# Shaping a nanobody against a PemK/MazF family toxin

The target is a type II toxin-antitoxin system PemK/MazF family toxin from Acidimicrobiia.

Target sequence: MDGRSPLTAAAGDIWLADRGEEARRLVFVISDSRFHRLAERAIVAPVLLTAPVPPRPWHIPLTENRAVAVNQLGTLAIDRLLERVEWAGAETLRQARRAVRAITS

Starting nanobody, numbered sequentially along the chain: QVQLQESGGGLVQAGGSLKLSCTASGLTFSKYAMGWFRQIARKKREFVASISSSGSTTNYLDSVKGRFIISRDDAKNTLYLQMNSLKPEDTAVYYCAATDVSTSLYYEAVYAYWGQGTQVTVSS

Structure prediction before any mutation:
Amino acid sequence: MDGRSPLTAAAGDIWLADRGEEARRLVFVISDSRFHRLAERAIVAPVLLTAPVPPRPWHIPLTENRAVAVNQLGTLAIDRLLERVEWAGAETLRQARRAVRAITS
Amino acid sequence: QVQLQESGGGLVQAGGSLKLSCTASGLTFSKYAMGWFRQIARKKREFVASISSSGSTTNYLDSVKGRFIISRDDAKNTLYLQMNSLKPEDTAVYYCAATDVSTSLYYEAVYAYWGQGTQVTVSS
């Protein structure tokens, strides 16, 4: 029964999100579930459905077409995560977090 | 340069049938899930049907279930929508769309590529 509660969102997940905008969007979850429970928010980056060519260091590949844009970090109330779409994998999460560290330190 | 091109729309009387086609180029068709969406003027686009990249999983909007059949022919890079027992409420512009996401195919947000649309008009 995965994805029924946004409190089940974990780092490395891709979720459909309602950001209060006219269109829903896919987001990659960077923050971990302990933060989600404590803050009732998630730290996310958008998923680009067609990644730029050539990709920049802050574009973490998901497929040959899709990427996570970690330079566009944002915060989102946890109840705006509507449905879990996929798990991006541990290596993708490590790359995304590494890129966040690189652009913030 | 991915291109999706719909065809087969037109005017049909209620109770009639149409078959829509969507020809794809610029992508490896067998790696993509495909969907049909429709838009009535001044309303949001709504999901109609989807088919997985393997063809093994299909989903339908409840109001078209049993009347519409989605299918794909990977040898021809073509997606189809057979529309039977058409109702005036089915009048819309129909769009095909493609994604390499494997789940949640009823959300337009997962689709990267879109066709230009074909008009279907069902008269009473």
């Amino acid at each position: 029964m995965d994805g029924r509660s946004p409190l089940t969102a974990a780092a490395g997940d891709i979720w459909l999100a309602d950001r209060g905008e006219e269109a829903r969007r896919l987001v990659f979850v960077i923050s971990d579930s302990r933060f989600h429970r404590l803050a009732e928010r998630a730290i996310v980056a958008p998923v680009l459905l067609t990644a730029p060519v050539p990709p920049r260091p802050w574009h973490i590949p998901l497929t040959e077409n899709r990427a996570v844009a970690v330079n566009q970090l944002g915060t989102l109330a946890i109840d705006r995560l509507l449905e879990r779409v996929e798990w991006a994998g541990a290596e993708t999460l490590r790359q995304a977090r590494r890129a966040v560290r690189a652009i913030t330190s | 340069q991915v291109q999706l091109q719909e065809s087969g729309g037109g005017l049909v009387q209620a109770g009639g049938s149409l078959k829509l086609s969507c020809t794809a180029s610029g992508l490896t068709f067998s790696k993509y899930a495909m969907g049909w969406f429709r838009q009535i003027a001044r309303k949001k686009r709504e999901f109609v049907a989807s088919i997985s990249s393997s063809g093994s999983t299909t989903n339908y909007l409840d109001s078209v279930k049993g009347r519409f059949i989605i299918s794909r022919d990977d040898a021809k890079n073509t997606l189809y929508l057979q529309m039977n027992s058409l109702k005036p409420e089915d009048t819309a512009v129909y769009y095909c769309a493609a994604t390499d996401v494997s789940t949640s195919l009823y959300y337009e947000a997962v689709y990267a590529y879109w066709g230009q649309g074909t008009q279907v008009t069902v008269s009473s």

Every structure and outcome here comes from computational prediction, not from an assay.

## CDR3 and the target's strands and loops

Q: Binder Val101, in CDR3, rests against target Arg66. Is the p.Val101Phe mutant predicted to bind better than the starting design?

A: No, it is predicted worse and is set aside. The ring reaches target Leu26, Leu62, Thr63 and Val85. Despite further new contacts, the binder loses its salt bridge to target Arg66 and its packing against Leu49 and Thr50, suggesting that the bulk shifts the loop.

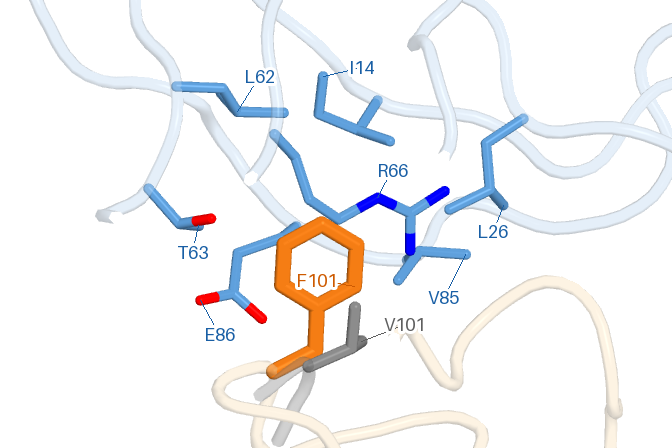
Binder p.Val101Phe is shown with the old side chain gray, the new one orange, and target residues, including Leu26, Arg66 and Val85, blue. The close-ups each come from a single predicted structure, whose polar contacts are dashed; the text follows the consensus of the predictions, so the two can differ.

Q: Binder Tyr106 lies against target Glu83 and hydrogen-bonds to it. Does p.Tyr106Arg raise, lower or preserve predicted binding?

A: It raises it, and this mutant becomes the best design so far. Arg106 makes no stable contact, so contacts do not explain the gain, though a positive charge may suit the acidic neighbor.

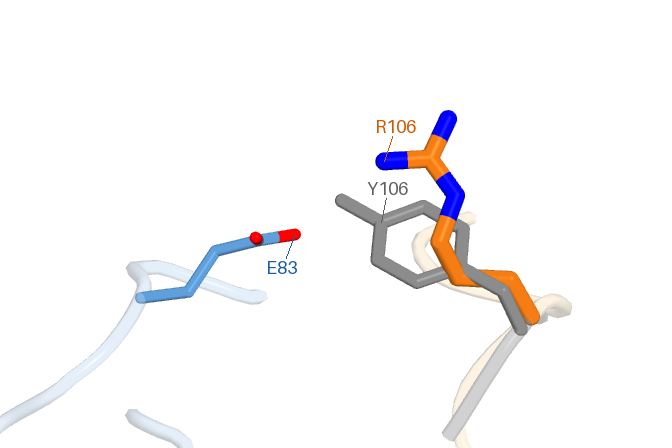
Binder p.Tyr106Arg is shown with target Glu83.

Q: Binder Tyr111 grazes target Leu49, and binder Tyr113 rests on target Thr50. Would you expect p.Tyr111Phe with p.Tyr113Val to help engagement?

A: No, they should hinder it greatly, and both are dropped. The mutant cannot be placed reliably on the target, leaving the cause unclear.

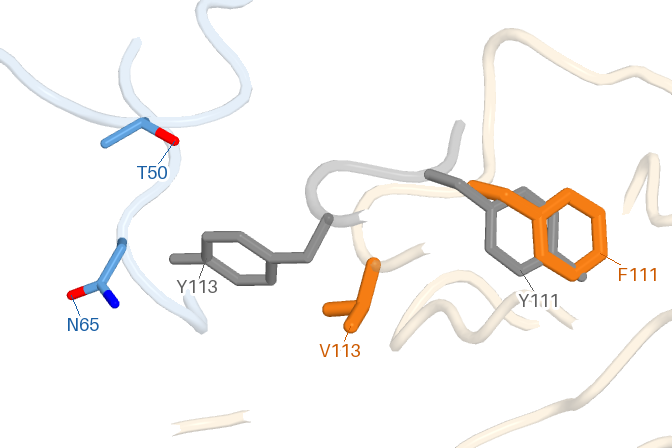
Binder p.Tyr111Phe and p.Tyr113Val are shown with target Thr50 and Asn65.

Q: Binder Asp100 hydrogen-bonds to target Thr63 and Asn65 and forms a salt bridge with Arg66. How does p.Asp100Asn, with p.Tyr111Trp beside target Leu49, compare with the best design so far?

A: Its predicted affinity falls far short, and no dependable binding geometry emerges. Removing the negative charge may matter, but so may the larger ring.

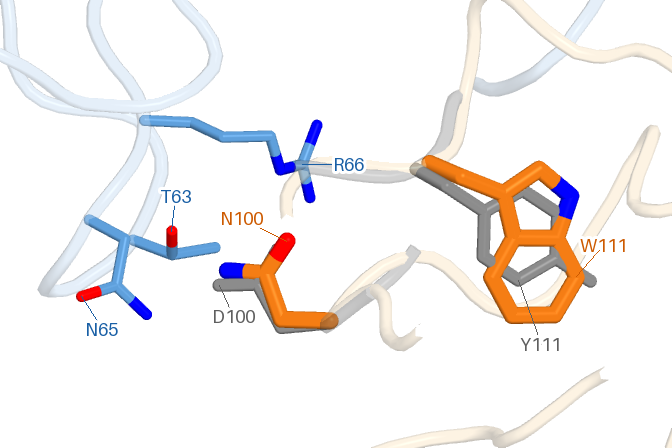
Binder p.Asp100Asn and p.Tyr111Trp are laid onto the earlier design's pose, with target Thr63, Asn65 and Arg66.

## The target strand from Glu83 to Val85

Q: Binder Ser102 has no stable contact, while binder Thr103 hydrogen-bonds to the backbone of target Val85. Is p.Ser102Lys with p.Thr103Arg deleterious to binding?

A: No, the pair is predicted to be advantageous, and both carry forward. Lys102 finds no steady partner, and Arg103 keeps the backbone bond despite the like charge of target Arg84 nearby. In this design, binder Arg106 forms a salt bridge with target Glu83, which may contribute; neither substitution can be credited alone.

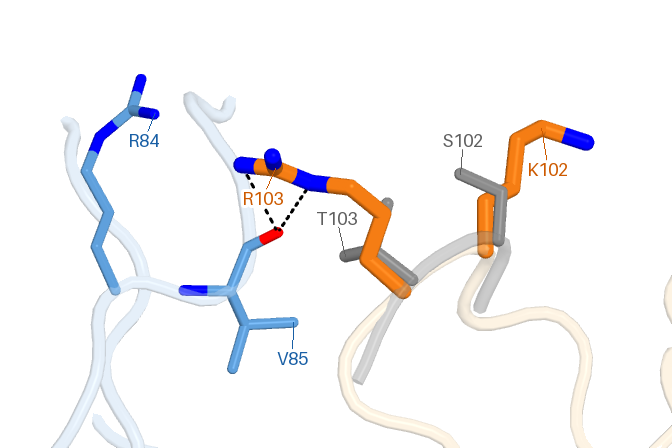
Binder p.Ser102Lys and p.Thr103Arg are shown with target Arg84 and Val85.

Q: Beside that Arg106 salt bridge, binder Tyr107 lies against target Leu16 and Glu83, hydrogen-bonding to the latter. Is the mutant with p.Arg106Gly and p.Tyr107His predicted to bind better?

A: No, it is predicted comparable and is not kept. Glycine gives up the salt bridge, while histidine retains the Leu16 contact and the hydrogen bond, apparently doing much of tyrosine's job.

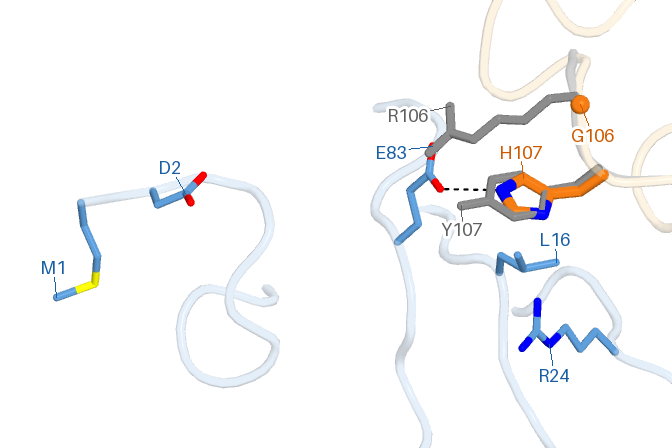
Binder p.Arg106Gly and p.Tyr107His are shown with target Leu16, Arg24 and Glu83.

## Around target Arg66 and Arg24

Q: Binder Asp100 still bonds to target Thr63, Asn65 and Arg66. Does p.Asp100Ser raise, lower or preserve predicted binding?

A: It lowers it sharply. Serine only touches target Glu64, and other binder residues lose contacts with target Asn65, Arg66 and Leu49. This single substitution suggests that the carboxylate anchors the surrounding interface.

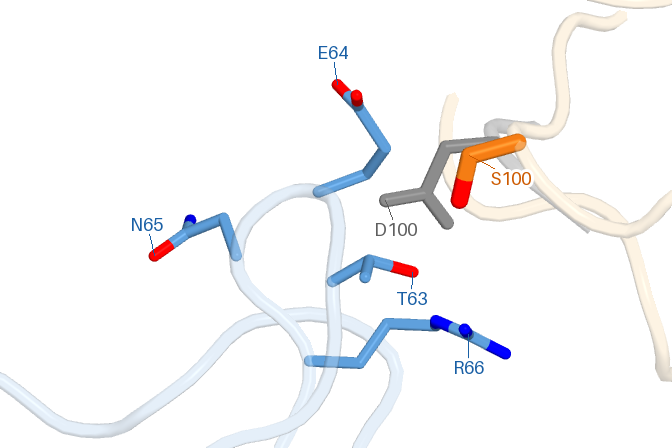
Binder p.Asp100Ser is shown with target Thr63, Glu64, Asn65 and Arg66.

Q: Binder Tyr107 meets target Leu16 and Glu83, and binder Ala109 sits against target Arg24. Would you expect p.Tyr107Asp with p.Ala109Val to help?

A: No, they should strongly hinder engagement. Asp107 still touches Leu16 and gains a salt bridge to Arg24, which Val109 also contacts. However, binder positions 106 and 107 both let go of Glu83, perhaps because the two acids repel. Valine's share is unknown.

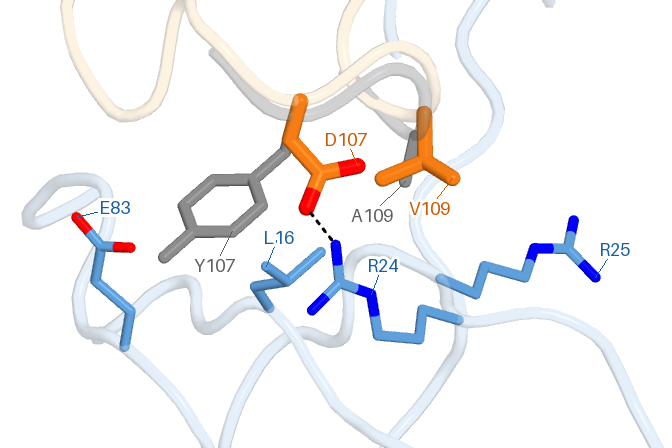
Binder p.Tyr107Asp and p.Ala109Val are shown with target Leu16, Arg24 and Glu83.

## CDR1 alongside CDR3

Q: Binder Lys31, in CDR1, only brushes target Glu64. How does p.Lys31Glu compare with the best design so far?

A: It matches it closely in predicted affinity and is not adopted. Glu31 has no lasting contact, so this position probably lies too far out for its charge to matter.

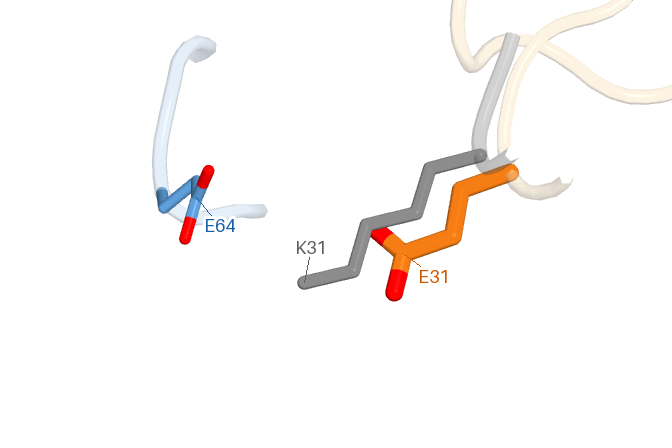
Binder p.Lys31Glu is shown with target Glu64.

Q: Binder Tyr32 hydrogen-bonds to target Asn65. Is p.Tyr32Val deleterious to binding?

A: No, it is predicted neutral, and the best design so far stands. Valine makes no stable contact, suggesting that this hydrogen bond is dispensable.

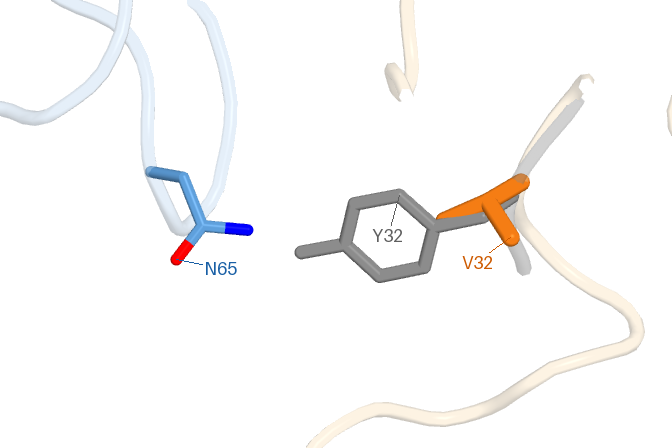
Binder p.Tyr32Val is shown with target Asn65.

Q: Binder Lys31 skims target Glu64, while binder Tyr107 holds target Leu16 and Glu83. Is the mutant with p.Lys31Tyr and p.Tyr107Lys predicted to bind better?

A: No, it is predicted far worse. Tyr31 has no steady partner, and Lys107 keeps only Leu16. The binder also loses its Arg106 salt bridge and the Ala109 contact with target Arg24. A flexible lysine may be a poor replacement for a ring, though it is not tested alone.

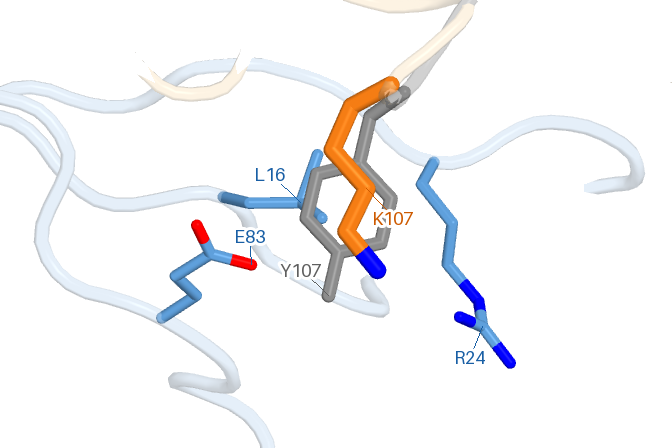
Binder p.Tyr107Lys is shown with target Leu16, Arg24 and Glu83.

Q: Binder Tyr32 and Asp100 both bond to target Asn65, and the aspartate also holds target Thr63 and Arg66. Does p.Tyr32Leu with p.Asp100Asn raise, lower or preserve predicted binding?

A: It lowers it greatly, leaving the binder's placement uncertain. Since position 32 tolerates valine and position 100 does not tolerate serine, the lost charge is the likelier cause.

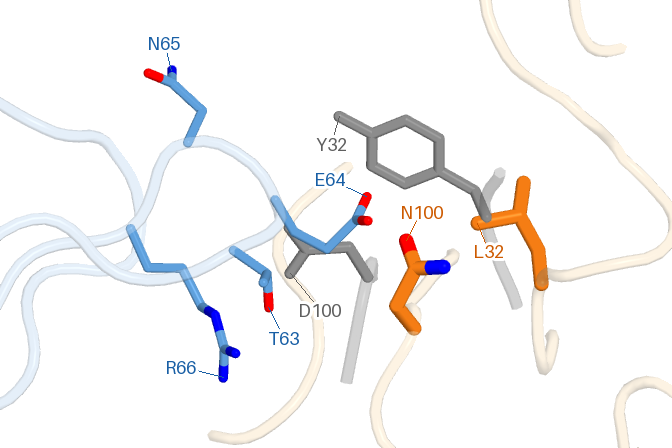
Binder p.Tyr32Leu and p.Asp100Asn are shown with target Thr63, Asn65 and Arg66.

## CDR3 from the target's strands to Leu49 and Thr50

Q: Binder Arg106 pairs with target Glu83, and binder Tyr111 lightly touches target Leu49. Would you expect p.Arg106Glu with p.Tyr111Ile to help?

A: No, they should hinder engagement severely. The modelled complex is too uncertain to read, but repulsion from Glu83 and loss of the aromatic ring are both plausible causes.

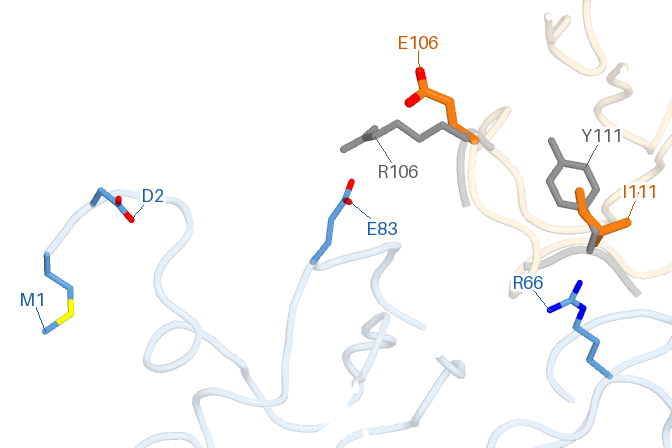
Binder p.Arg106Glu and p.Tyr111Ile are shown with target Arg66 and Glu83.

Q: Binder Val110 and Tyr113 rest on target Leu26 and Thr50, respectively. How does p.Val110Pro with p.Tyr113Phe compare with the best design so far?

A: It falls far short in expected affinity, with no trustworthy arrangement on the target. Proline restricts the backbone and might distort CDR3, although the missing tyrosine hydroxyl could also matter.

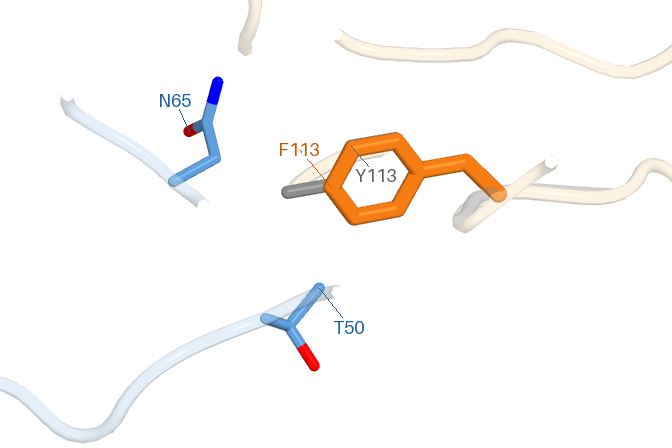
Binder p.Tyr113Phe is laid onto the earlier design's pose, with target Thr50 and Asn65.

Q: Binder Arg103 bonds to the backbone of target Val85, and binder Tyr111 grazes target Leu49. Is p.Arg103Lys with p.Tyr111Gly deleterious?

A: Yes, it is predicted highly deleterious, and its contacts cannot be assigned reliably. Every mutant replacing Tyr111 has fared badly, hinting that it supports the loop's shape, but each carries a second substitution.

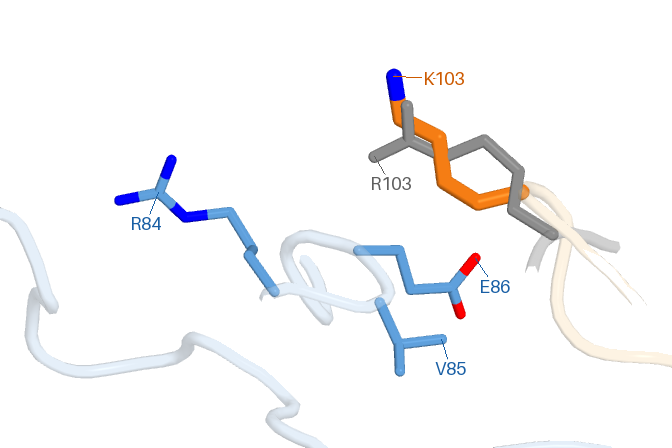
Binder p.Arg103Lys is shown with target Arg84, Val85 and Glu86.

Q: Binder Ala112 nestles against target Leu49. Is p.Ala112Val predicted to give the better binder?

A: No, it is predicted much worse. Valine meets target Arg66 instead, while binder Tyr32, Asp100 and Val101 lose contacts with the same target loop. The branched side chain probably does not fit where alanine sits.

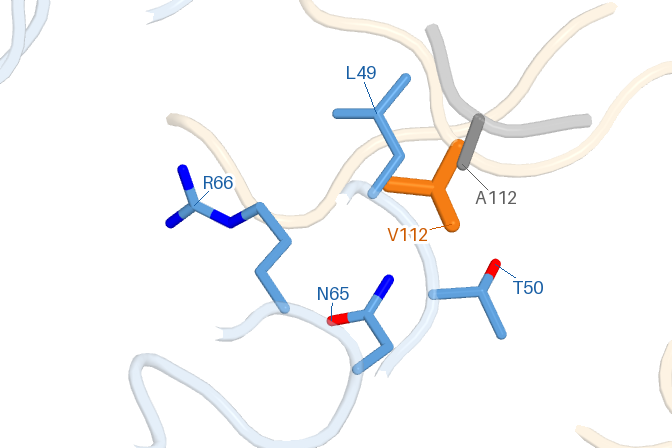
Binder p.Ala112Val is shown with target Leu49, Thr50, Asn65 and Arg66.

## Target Asn65, Leu16 and Glu83

Q: Binder Tyr32 bonds to target Asn65, and binder Tyr107 engages target Leu16 and Glu83. Does p.Tyr32Gln with p.Tyr107His raise, lower or preserve predicted binding?

A: It raises it, and both substitutions are kept. Gln32 only grazes Asn65, while His107 retains the Leu16 contact and the hydrogen bond to Glu83. These contacts do not explain the gain, and neither substitution is tested alone.

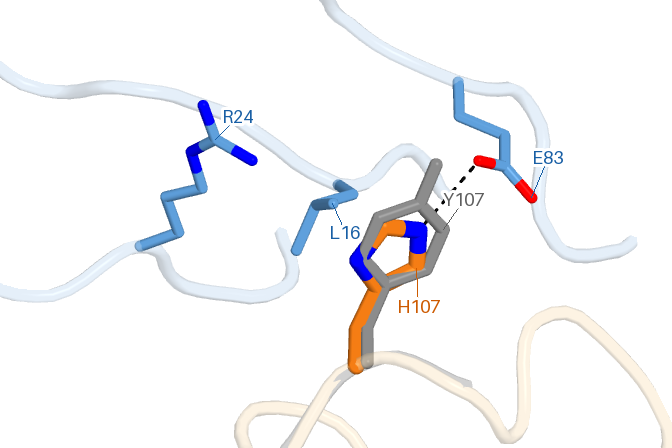
Binder p.Tyr107His is shown with target Leu16, Arg24 and Glu83.

## The whole interface

The overall best design combines p.Tyr32Gln, p.Ser102Lys, p.Thr103Arg, p.Tyr106Arg and p.Tyr107His. It is predicted to bind far better than the starting nanobody, with a confidently modelled interface.

Final sequence: QVQLQESGGGLVQAGGSLKLSCTASGLTFSKQAMGWFRQIARKKREFVASISSSGSTTNYLDSVKGRFIISRDDAKNTLYLQMNSLKPEDTAVYYCAATDVKRSLRHEAVYAYWGQGTQVTVSS

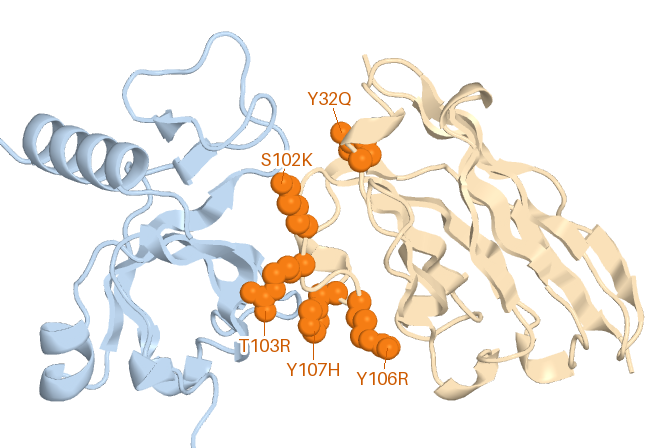
The final complex is shown with the target pale blue, the binder pale orange, and side chains that differ from the start as orange spheres.

The predictions favor an interface carried by CDR3. Its clearest need is an acidic binder Asp100, facing target Thr63 and Arg66. They also favor compact side chains: binder Val101 against target Arg66, and binder Ala112 against target Leu49. Binder Ala109, Val110 and Tyr113 add packing against target Arg24, Leu26 and Thr50, respectively.

At binder position 107, the preference appears to be a polar ring, histidine or tyrosine, that covers target Leu16 and joins binder Ser104 in hydrogen-bonding to target Glu83. Basic residues are favored at binder 106 and, as a pair, at 102 and 103, although none forms a steady salt bridge in the final model. Binder positions 31 and 32 seem tolerant.

The predictions argue against neutralizing binder Asp100 or enlarging Val101 or Ala112. Less certainly, because the evidence comes from paired substitutions, they discourage glutamate at binder 106, aspartate or lysine at 107, proline at 110, and replacing Tyr111 or Tyr113.